Substitutions in a minibinder against a very-short-patch-repair endonuclease

The starting design was a 74-residue minibinder that laid two helices and their connecting loop against the very-short-patch-repair endonuclease from Prevotellaceae. All structures and outcomes described here reflect a predictive model's assessment of the interface rather than laboratory measurement.

Target sequence: MLPTRISNLIYSKEQRQQLRKEATPAERILWRHLQKRQVEGLKFRRQHGISLYVLDFYCPEIKLCIEADGAVHDTPEAREHDLERTRLLESNGIKVIRFRNEEIENNIEDVIQVIRKVARDRLAHAGIHPEKP

Starting design: PPTEEEKERKRIIRILEIIIEILFRILARVEQKQSEADIRDSEKDDKLAKKYAKIADKLRRIILKLLRIIKKLL

Predicted complex (target, then binder):
Amino acid sequence: MLPTRISNLIYSKEQRQQLRKEATPAERILWRHLQKRQVEGLKFRRQHGISLYVLDFYCPEIKLCIEADGAVHDTPEAREHDLERTRLLESNGIKVIRFRNEEIENNIEDVIQVIRKVARDRLAHAGIHPEKP
Amino acid sequence: PPTEEEKERKRIIRILEIIIEILFRILARVEQKQSEADIRDSEKDDKLAKKYAKIADKLRRIILKLLRIIKKLL
Repeated sequence: MLPTRISNLIYSKEQRQQLRKEATPAERILWRHLQKRQVEGLKFRRQHGISLYVLDFYCPEIKLCIEADGAVHDTPEAREHDLERTRLLESNGIKVIRFRNEEIENNIEDVIQVIRKVARDRLAHAGIHPEKP
Repeated sequence: PPTEEEKERKRIIRILEIIIEILFRILARVEQKQSEADIRDSEKDDKLAKKYAKIADKLRRIILKLLRIIKKLL
């Protein structure tokens, strides 16, 4: 019998290896505000790979993942896949915050305010190695 | 009762599962090194993080190929 992890990978419809070539409009807007250390001086990476999953935006220093989420998962297979992904991220200490594409496209300032608050909270609690000025 | 062909397929699948688990463990170590280099944020560490990212991508492609082989054997 296949281990649950491998079975989920074999039978899922999602393309785990495929990095998207084109960012969605919401992803482009979000990146414009995350790049160049604009949020709390933190470096975010796009399309960060972990295991066979791809994270939309990821900050290694505070282990924060930010995702632009435009779709509702409505199949048992999609829900099972999301549970396994969540377990992996949690086991690595990665926090995920999600915003709907409409929020990013229509209310980017509010989205960035939330991200700044989360980032500040995680910086305060993360035990980060001191950086020299 | 399973045929000899079915027994052979199951053996191959189990071997592939073992290889995949080993590759996932290696992938996790490479990803840890990539993360450590990303945090240090120097020019030398940026090149190292990119190197680890490329290695991780190669490992992912291998794992995906092996998963496709298992799917064909099922």

At one end of the interface, binder I20, F24, I63, L64, L67 and I70 covered a hydrophobic patch formed by target I6, L9, I10 and L52. In the middle, binder E31 and R60 hydrogen-bonded to the target backbone around S51. At the other end, binder D38, D41 and D46 formed salt bridges with a basic cluster comprising target R37, K43 and R45. A script chose the substitutions, and each variant was built on and compared with the current lead, initially this design.

The first variant combined D46N and L64R in helix 2, and its predicted affinity was higher. Binder N46 replaced the salt bridge to target K43 with a hydrogen bond, while R64 lay against target L52 as leucine had. These contacts did not explain the gain, but both substitutions were carried forward.

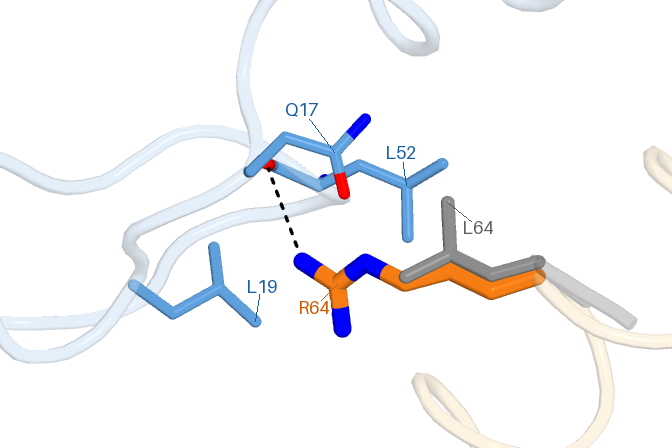
L64R near target Q17, L19 and L52, with the old side chain in gray, the new one in orange and target residues in blue. These views use one predicted model apiece and draw its polar contacts as dashes; only those that persist from model to model count as bonds in the text.

F24W with Q34H, both in helix 1, was strongly disfavored by the calculation. Tryptophan kept the contacts with target R5, L9 and L52 and added a hydrogen bond to target S51, while H34 gave up marginal contacts. Further along, binder D38 lost its salt bridge to target R45, suggesting that the helix was seated less well.

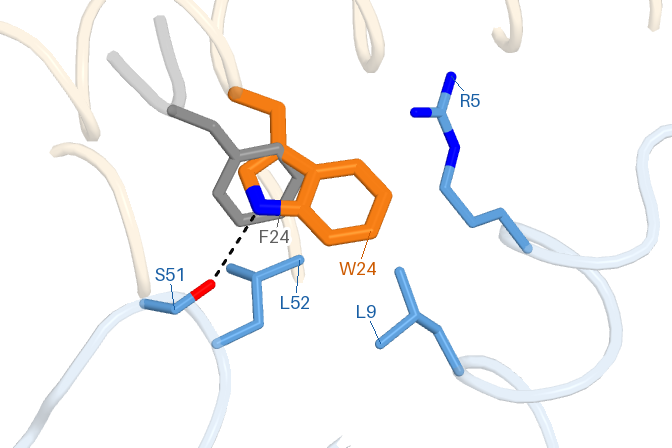
F24W among target R5, L9, S51 and L52.

For N46Q, R64F and L74Q together, predicted affinity was much lower. Binder position 46 lost its hydrogen bond to target K43, F64 reached target I10 as well as L52, and position 74 remained peripheral. The binder shifted on the target, possibly to accommodate the rigid ring.

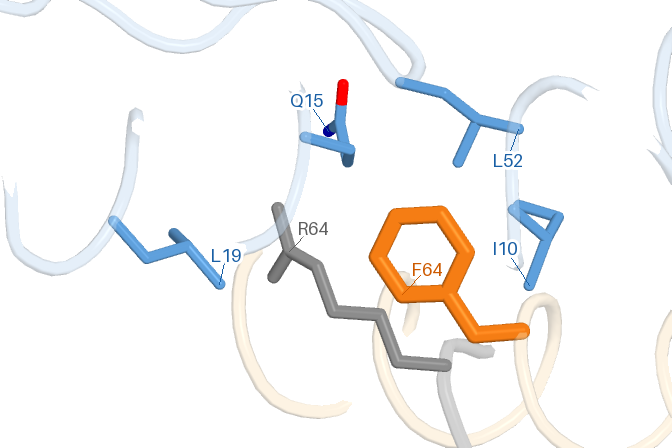
R64F with target I10, Q15, L19 and L52.

Pairing E17A with N46Q was computed to be favorable, and this variant became the current lead. Both new side chains only grazed the target, but binder I13, E21 and D41 gained packing against target L2, I6 and K43, respectively. A small, helix-favoring alanine may have let helix 1 settle closer, although its effect was not isolated.

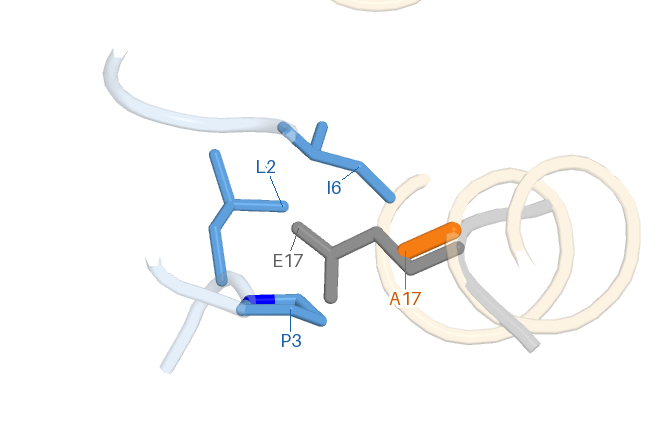
E17A beside target L2, P3 and I6.

L27S, D38A and L74V gave a far lower predicted affinity, and the binder could not be placed reliably. In the current lead, the leucines had rested on target S51 and Y11, and D38 had paired with target R45. All three side chains became smaller, so lost packing and lost charge pairing were both plausible causes.

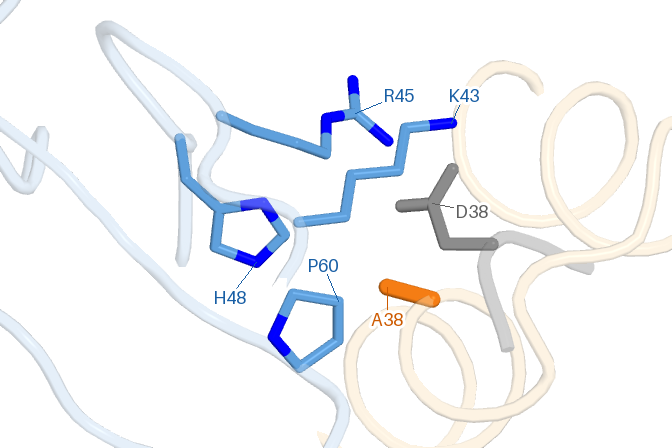
D38A with target K43, R45, H48 and P60.

The calculation disfavored F24L with L74Q. Binder L24 still touched target R5 and L9 but no longer reached L52, while Q74 exchanged packing on target Y11 for a hydrogen bond. Leucine was perhaps too small to span the hydrophobic patch as phenylalanine had.

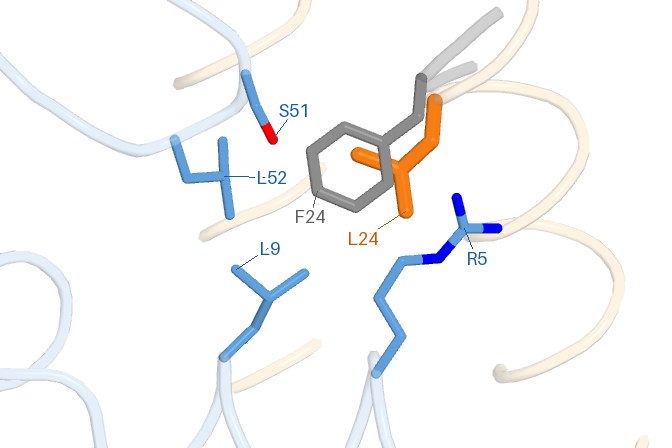
F24L among target R5, L9, S51 and L52.

A variant carrying I20L, Q34A and D38A was computed to be highly unfavorable, with no dependable binding mode. It reshaped the side chain on target I6, trimmed a marginal glutamine and removed the carboxylate facing target R45. The recurrence of D38A cast suspicion on the loss of that salt bridge, without proving it responsible.

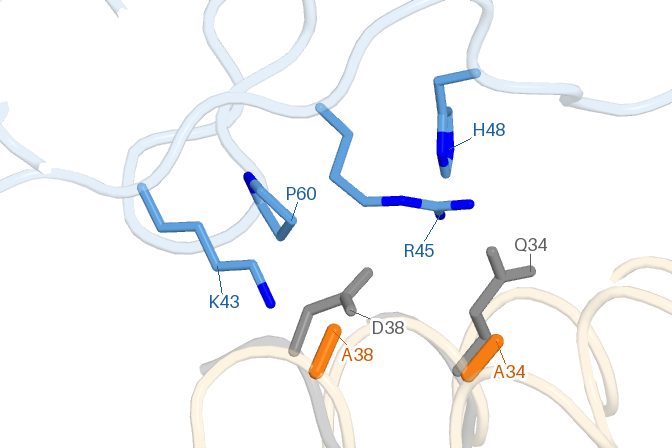
D38A and Q34A, overlaid on the earlier design's pose, with target K43, R45, H48 and P60.

With Q46D and L67R, predicted affinity fell sharply, and the binder's position became uncertain. Binder Q46 had only brushed target K43, whereas L67 had packed against target L9 and I10. As the starting design had accommodated D46, the likelier cause was a charge introduced against those hydrophobic side chains.

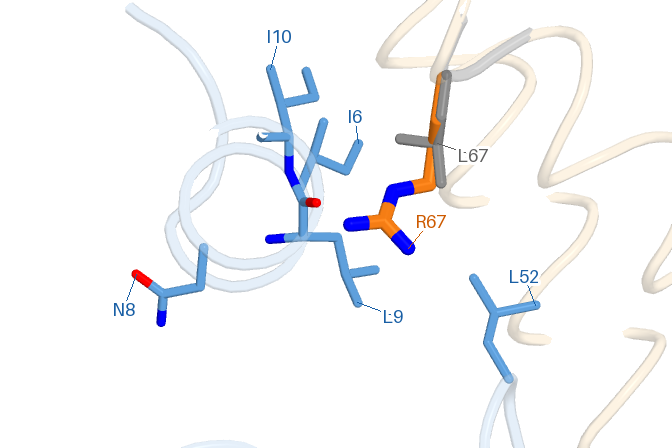
L67R, overlaid on the earlier design's pose, with target I6, L9, I10 and L52.

F24Q with E31N was also heavily disfavored by the calculation, which found no convincing complex. Glutamine put a polar amide where the ring had covered target R5, L9 and L52. Asparagine, shorter than glutamate, may have been unable to lie across target I50 and reach the backbone of S51.

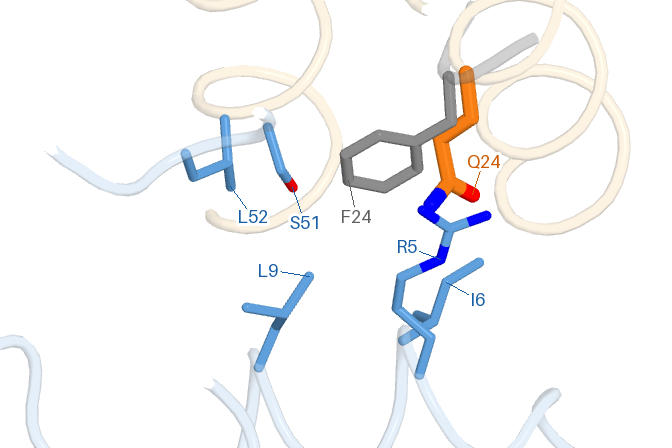
F24Q, superimposed on the earlier design's pose, with target R5, L9 and L52.

I39L and K71M together lowered predicted affinity greatly. Binder L39 still packed against target P60 and E61, and M71 against target I10. Nearby, target K43 lost its salt bridge and packing with binder D41 and gained a hydrogen bond to Q46. That exchange may have contributed, but the contacts did not readily explain so large a loss.

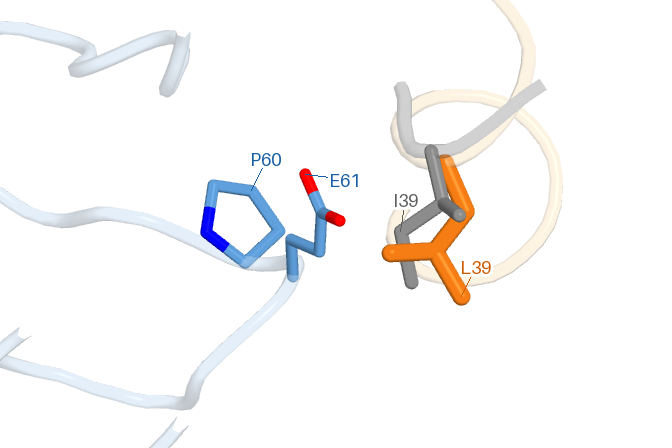
I39L against target P60 and E61.

The combination of E31L and K71L was computed to be very unfavorable and left the binding mode unresolved. Leucine at binder position 31 could not reproduce the side-chain hydrogen bond to the backbone of target S51. The lysine lying on target I10 was also replaced again, so either substitution could have been responsible.

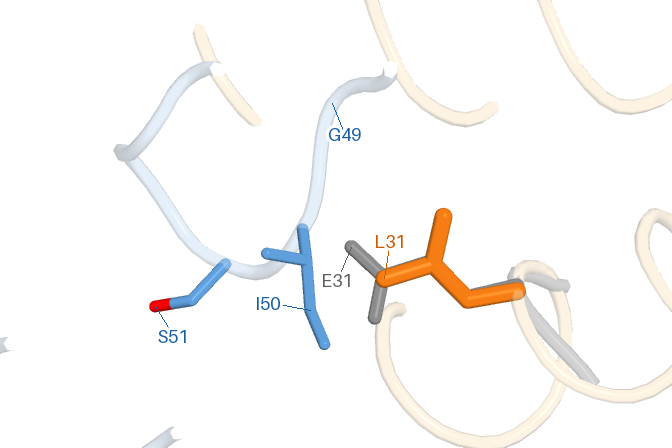
E31L, overlaid on the earlier design's pose, with target G49, I50 and S51.

E31D, Q34K and D38Y yielded a much lower predicted affinity and no reliable placement. Aspartate kept the charge at position 31 but shortened its reach toward target S51. The other substitutions added a positive charge and removed a negative one near target R45, probably a poor match for this basic surface.

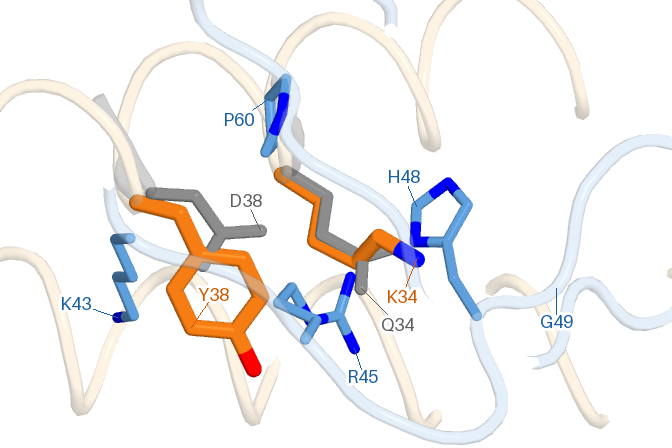
D38Y and Q34K, superimposed on the earlier design's pose, with target K43, R45, H48 and P60.

E6Q, R29I and S35D, all in helix 1, were favored by the calculation and entered the current lead. Binder positions 6 and 29 made no consistent target contact before or after, whereas D35 packed against target P60, which serine had scarcely reached. Closer packing and another acid near the basic cluster may have helped, though indirect effects of the other substitutions remained possible.

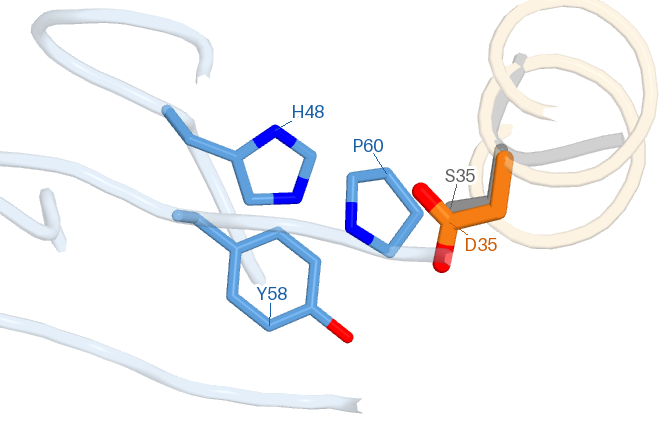
S35D near target H48, Y58 and P60.

For D38Y with K71I, predicted affinity was lower. Tyrosine packed against target K43, R45 and P60 but forfeited the salt bridges that aspartate had made to the first two. Although I71 stayed on target I10, binder L67 and I70 lost that residue and L74 lost target Y11, suggesting that both ends of the interface had suffered.

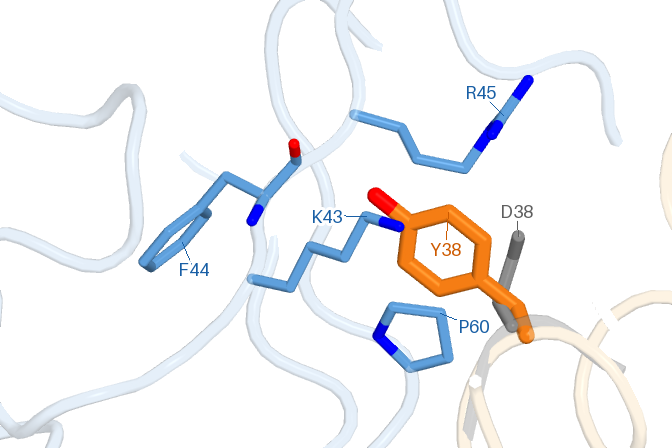
D38Y with target K43, F44, R45 and P60.

I13M with D41E was computed to be unfavorable. Methionine made only glancing contact with target L2, on which isoleucine had packed. In the binder loop, E41 kept the salt bridge to target R37 but lost K43, so the shorter aspartate may have been better placed to engage both.

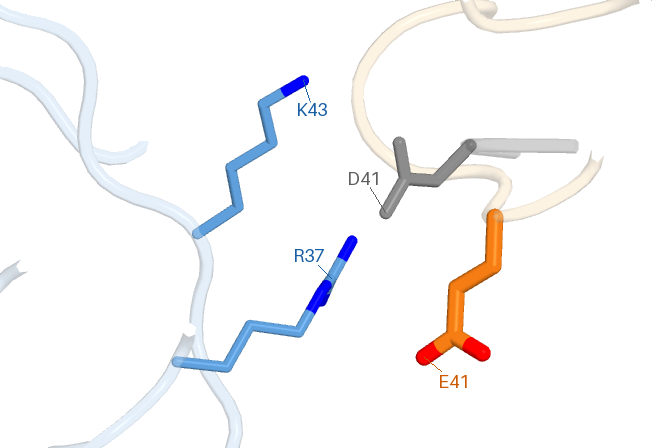
D41E with target R37 and K43.

The variant bearing F24Y, L27Q and R64N was strongly disfavored by the calculation and could not be positioned with confidence. The replaced side chains had all packed around target S51 and L52. Adding a hydroxyl and an amide there, while removing arginine's long aliphatic stem, plausibly left too little nonpolar surface against the target.

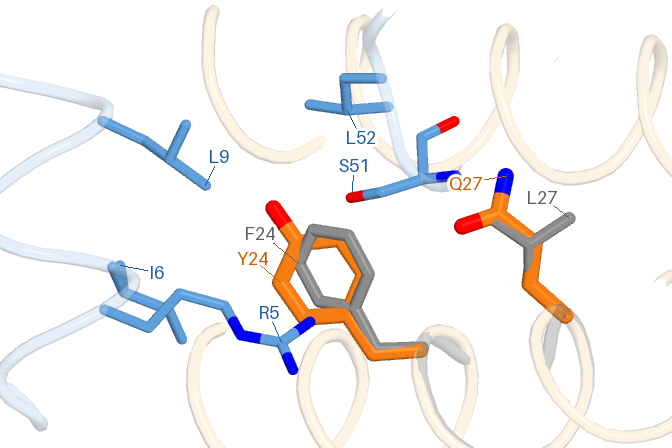
F24Y and L27Q, overlaid on the earlier design's pose, with target R5, L9, S51 and L52.

Predicted affinity after Q34D and I70R was far lower. Binder D34 turned a marginal contact with target R45 into a salt bridge, but R70 lost the contact with target I10. The binder shifted, and its I13, I20 and F24 came away from target L2, I6 and R5, respectively. The new ion pair apparently could not compensate for the lost packing.

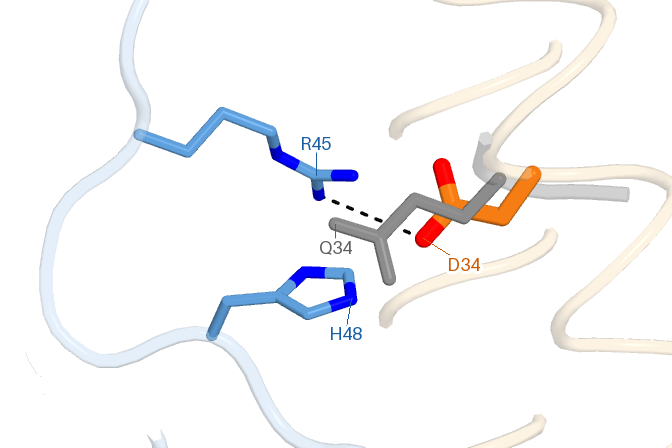
Q34D beside target R45 and H48.

D35M with L74Q was disfavored by the calculation. Methionine only skimmed target P60, where aspartate had packed, and the terminal glutamine gave up leucine's packing against target I10 and Y11. Loosening at either site could have accounted for the decline.

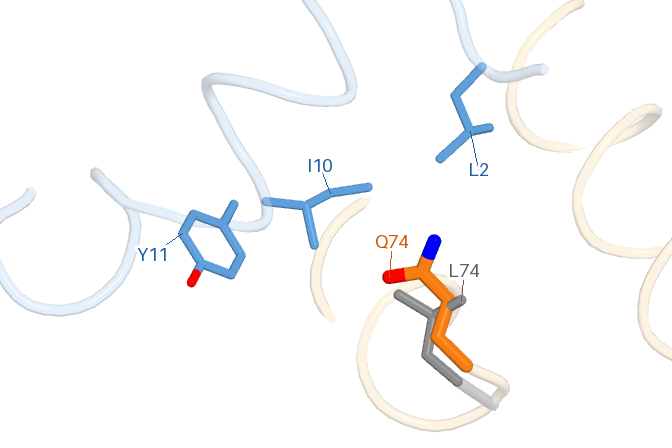
L74Q near target L2, I10 and Y11.

R14K, R64L and L74M left predicted affinity essentially unchanged, and the current lead was retained. Binder K14 lost only a faint contact with target M1, L64 stayed on target L52, and M74 kept target I10 and Y11 while adding L2. Positions 64 and 74 thus appeared to tolerate these aliphatic replacements, which preserved their packing.

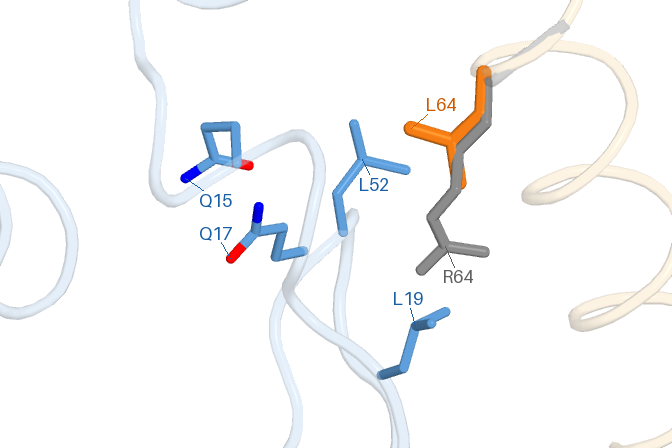
R64L with target Q15, Q17, L19 and L52.

The best design overall carried E6Q, E17A, R29I, S35D, D46Q and L64R relative to the start. Its predicted affinity was much higher than that of the starting design, and its interface was modelled with confidence.

Final design: PPTEEQKERKRIIRILAIIIEILFRILAIVEQKQDEADIRDSEKDQKLAKKYAKIADKLRRIIRKLLRIIKKLL

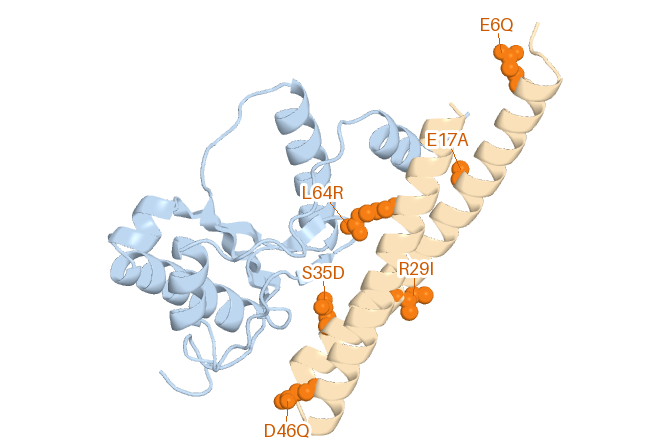
The final complex, with the target in pale blue, the binder in pale orange and side chains that differ from the start as orange spheres.

Because substitutions were always made in groups, preferences at single positions remained inferences. Over target I6, L9, I10 and L52, the predictions favored a nonpolar binder face built from I20, F24, I63, L67 and I70, flanked by I13, L27, K71 and leucine or methionine at position 74. Every variant that replaced F24 or K71 fared worse, whereas position 64 accepted arginine or leucine. In the middle, the favored designs kept long, charged side chains hydrogen-bonded to the target backbone, namely E31 and the never-varied R60.

Opposite target R37, K43 and R45, the predictions favored aspartates at binder positions 38 and 41, with D35 and I39 against target P60 and a neutral amide sufficing at position 46. They argued against arginine at positions 67 and 70, polar replacements for F24 or L27, shortening E31 and removing the charge of D38. An added hydrogen bond or salt bridge did not raise predicted affinity when established packing was lost along with it.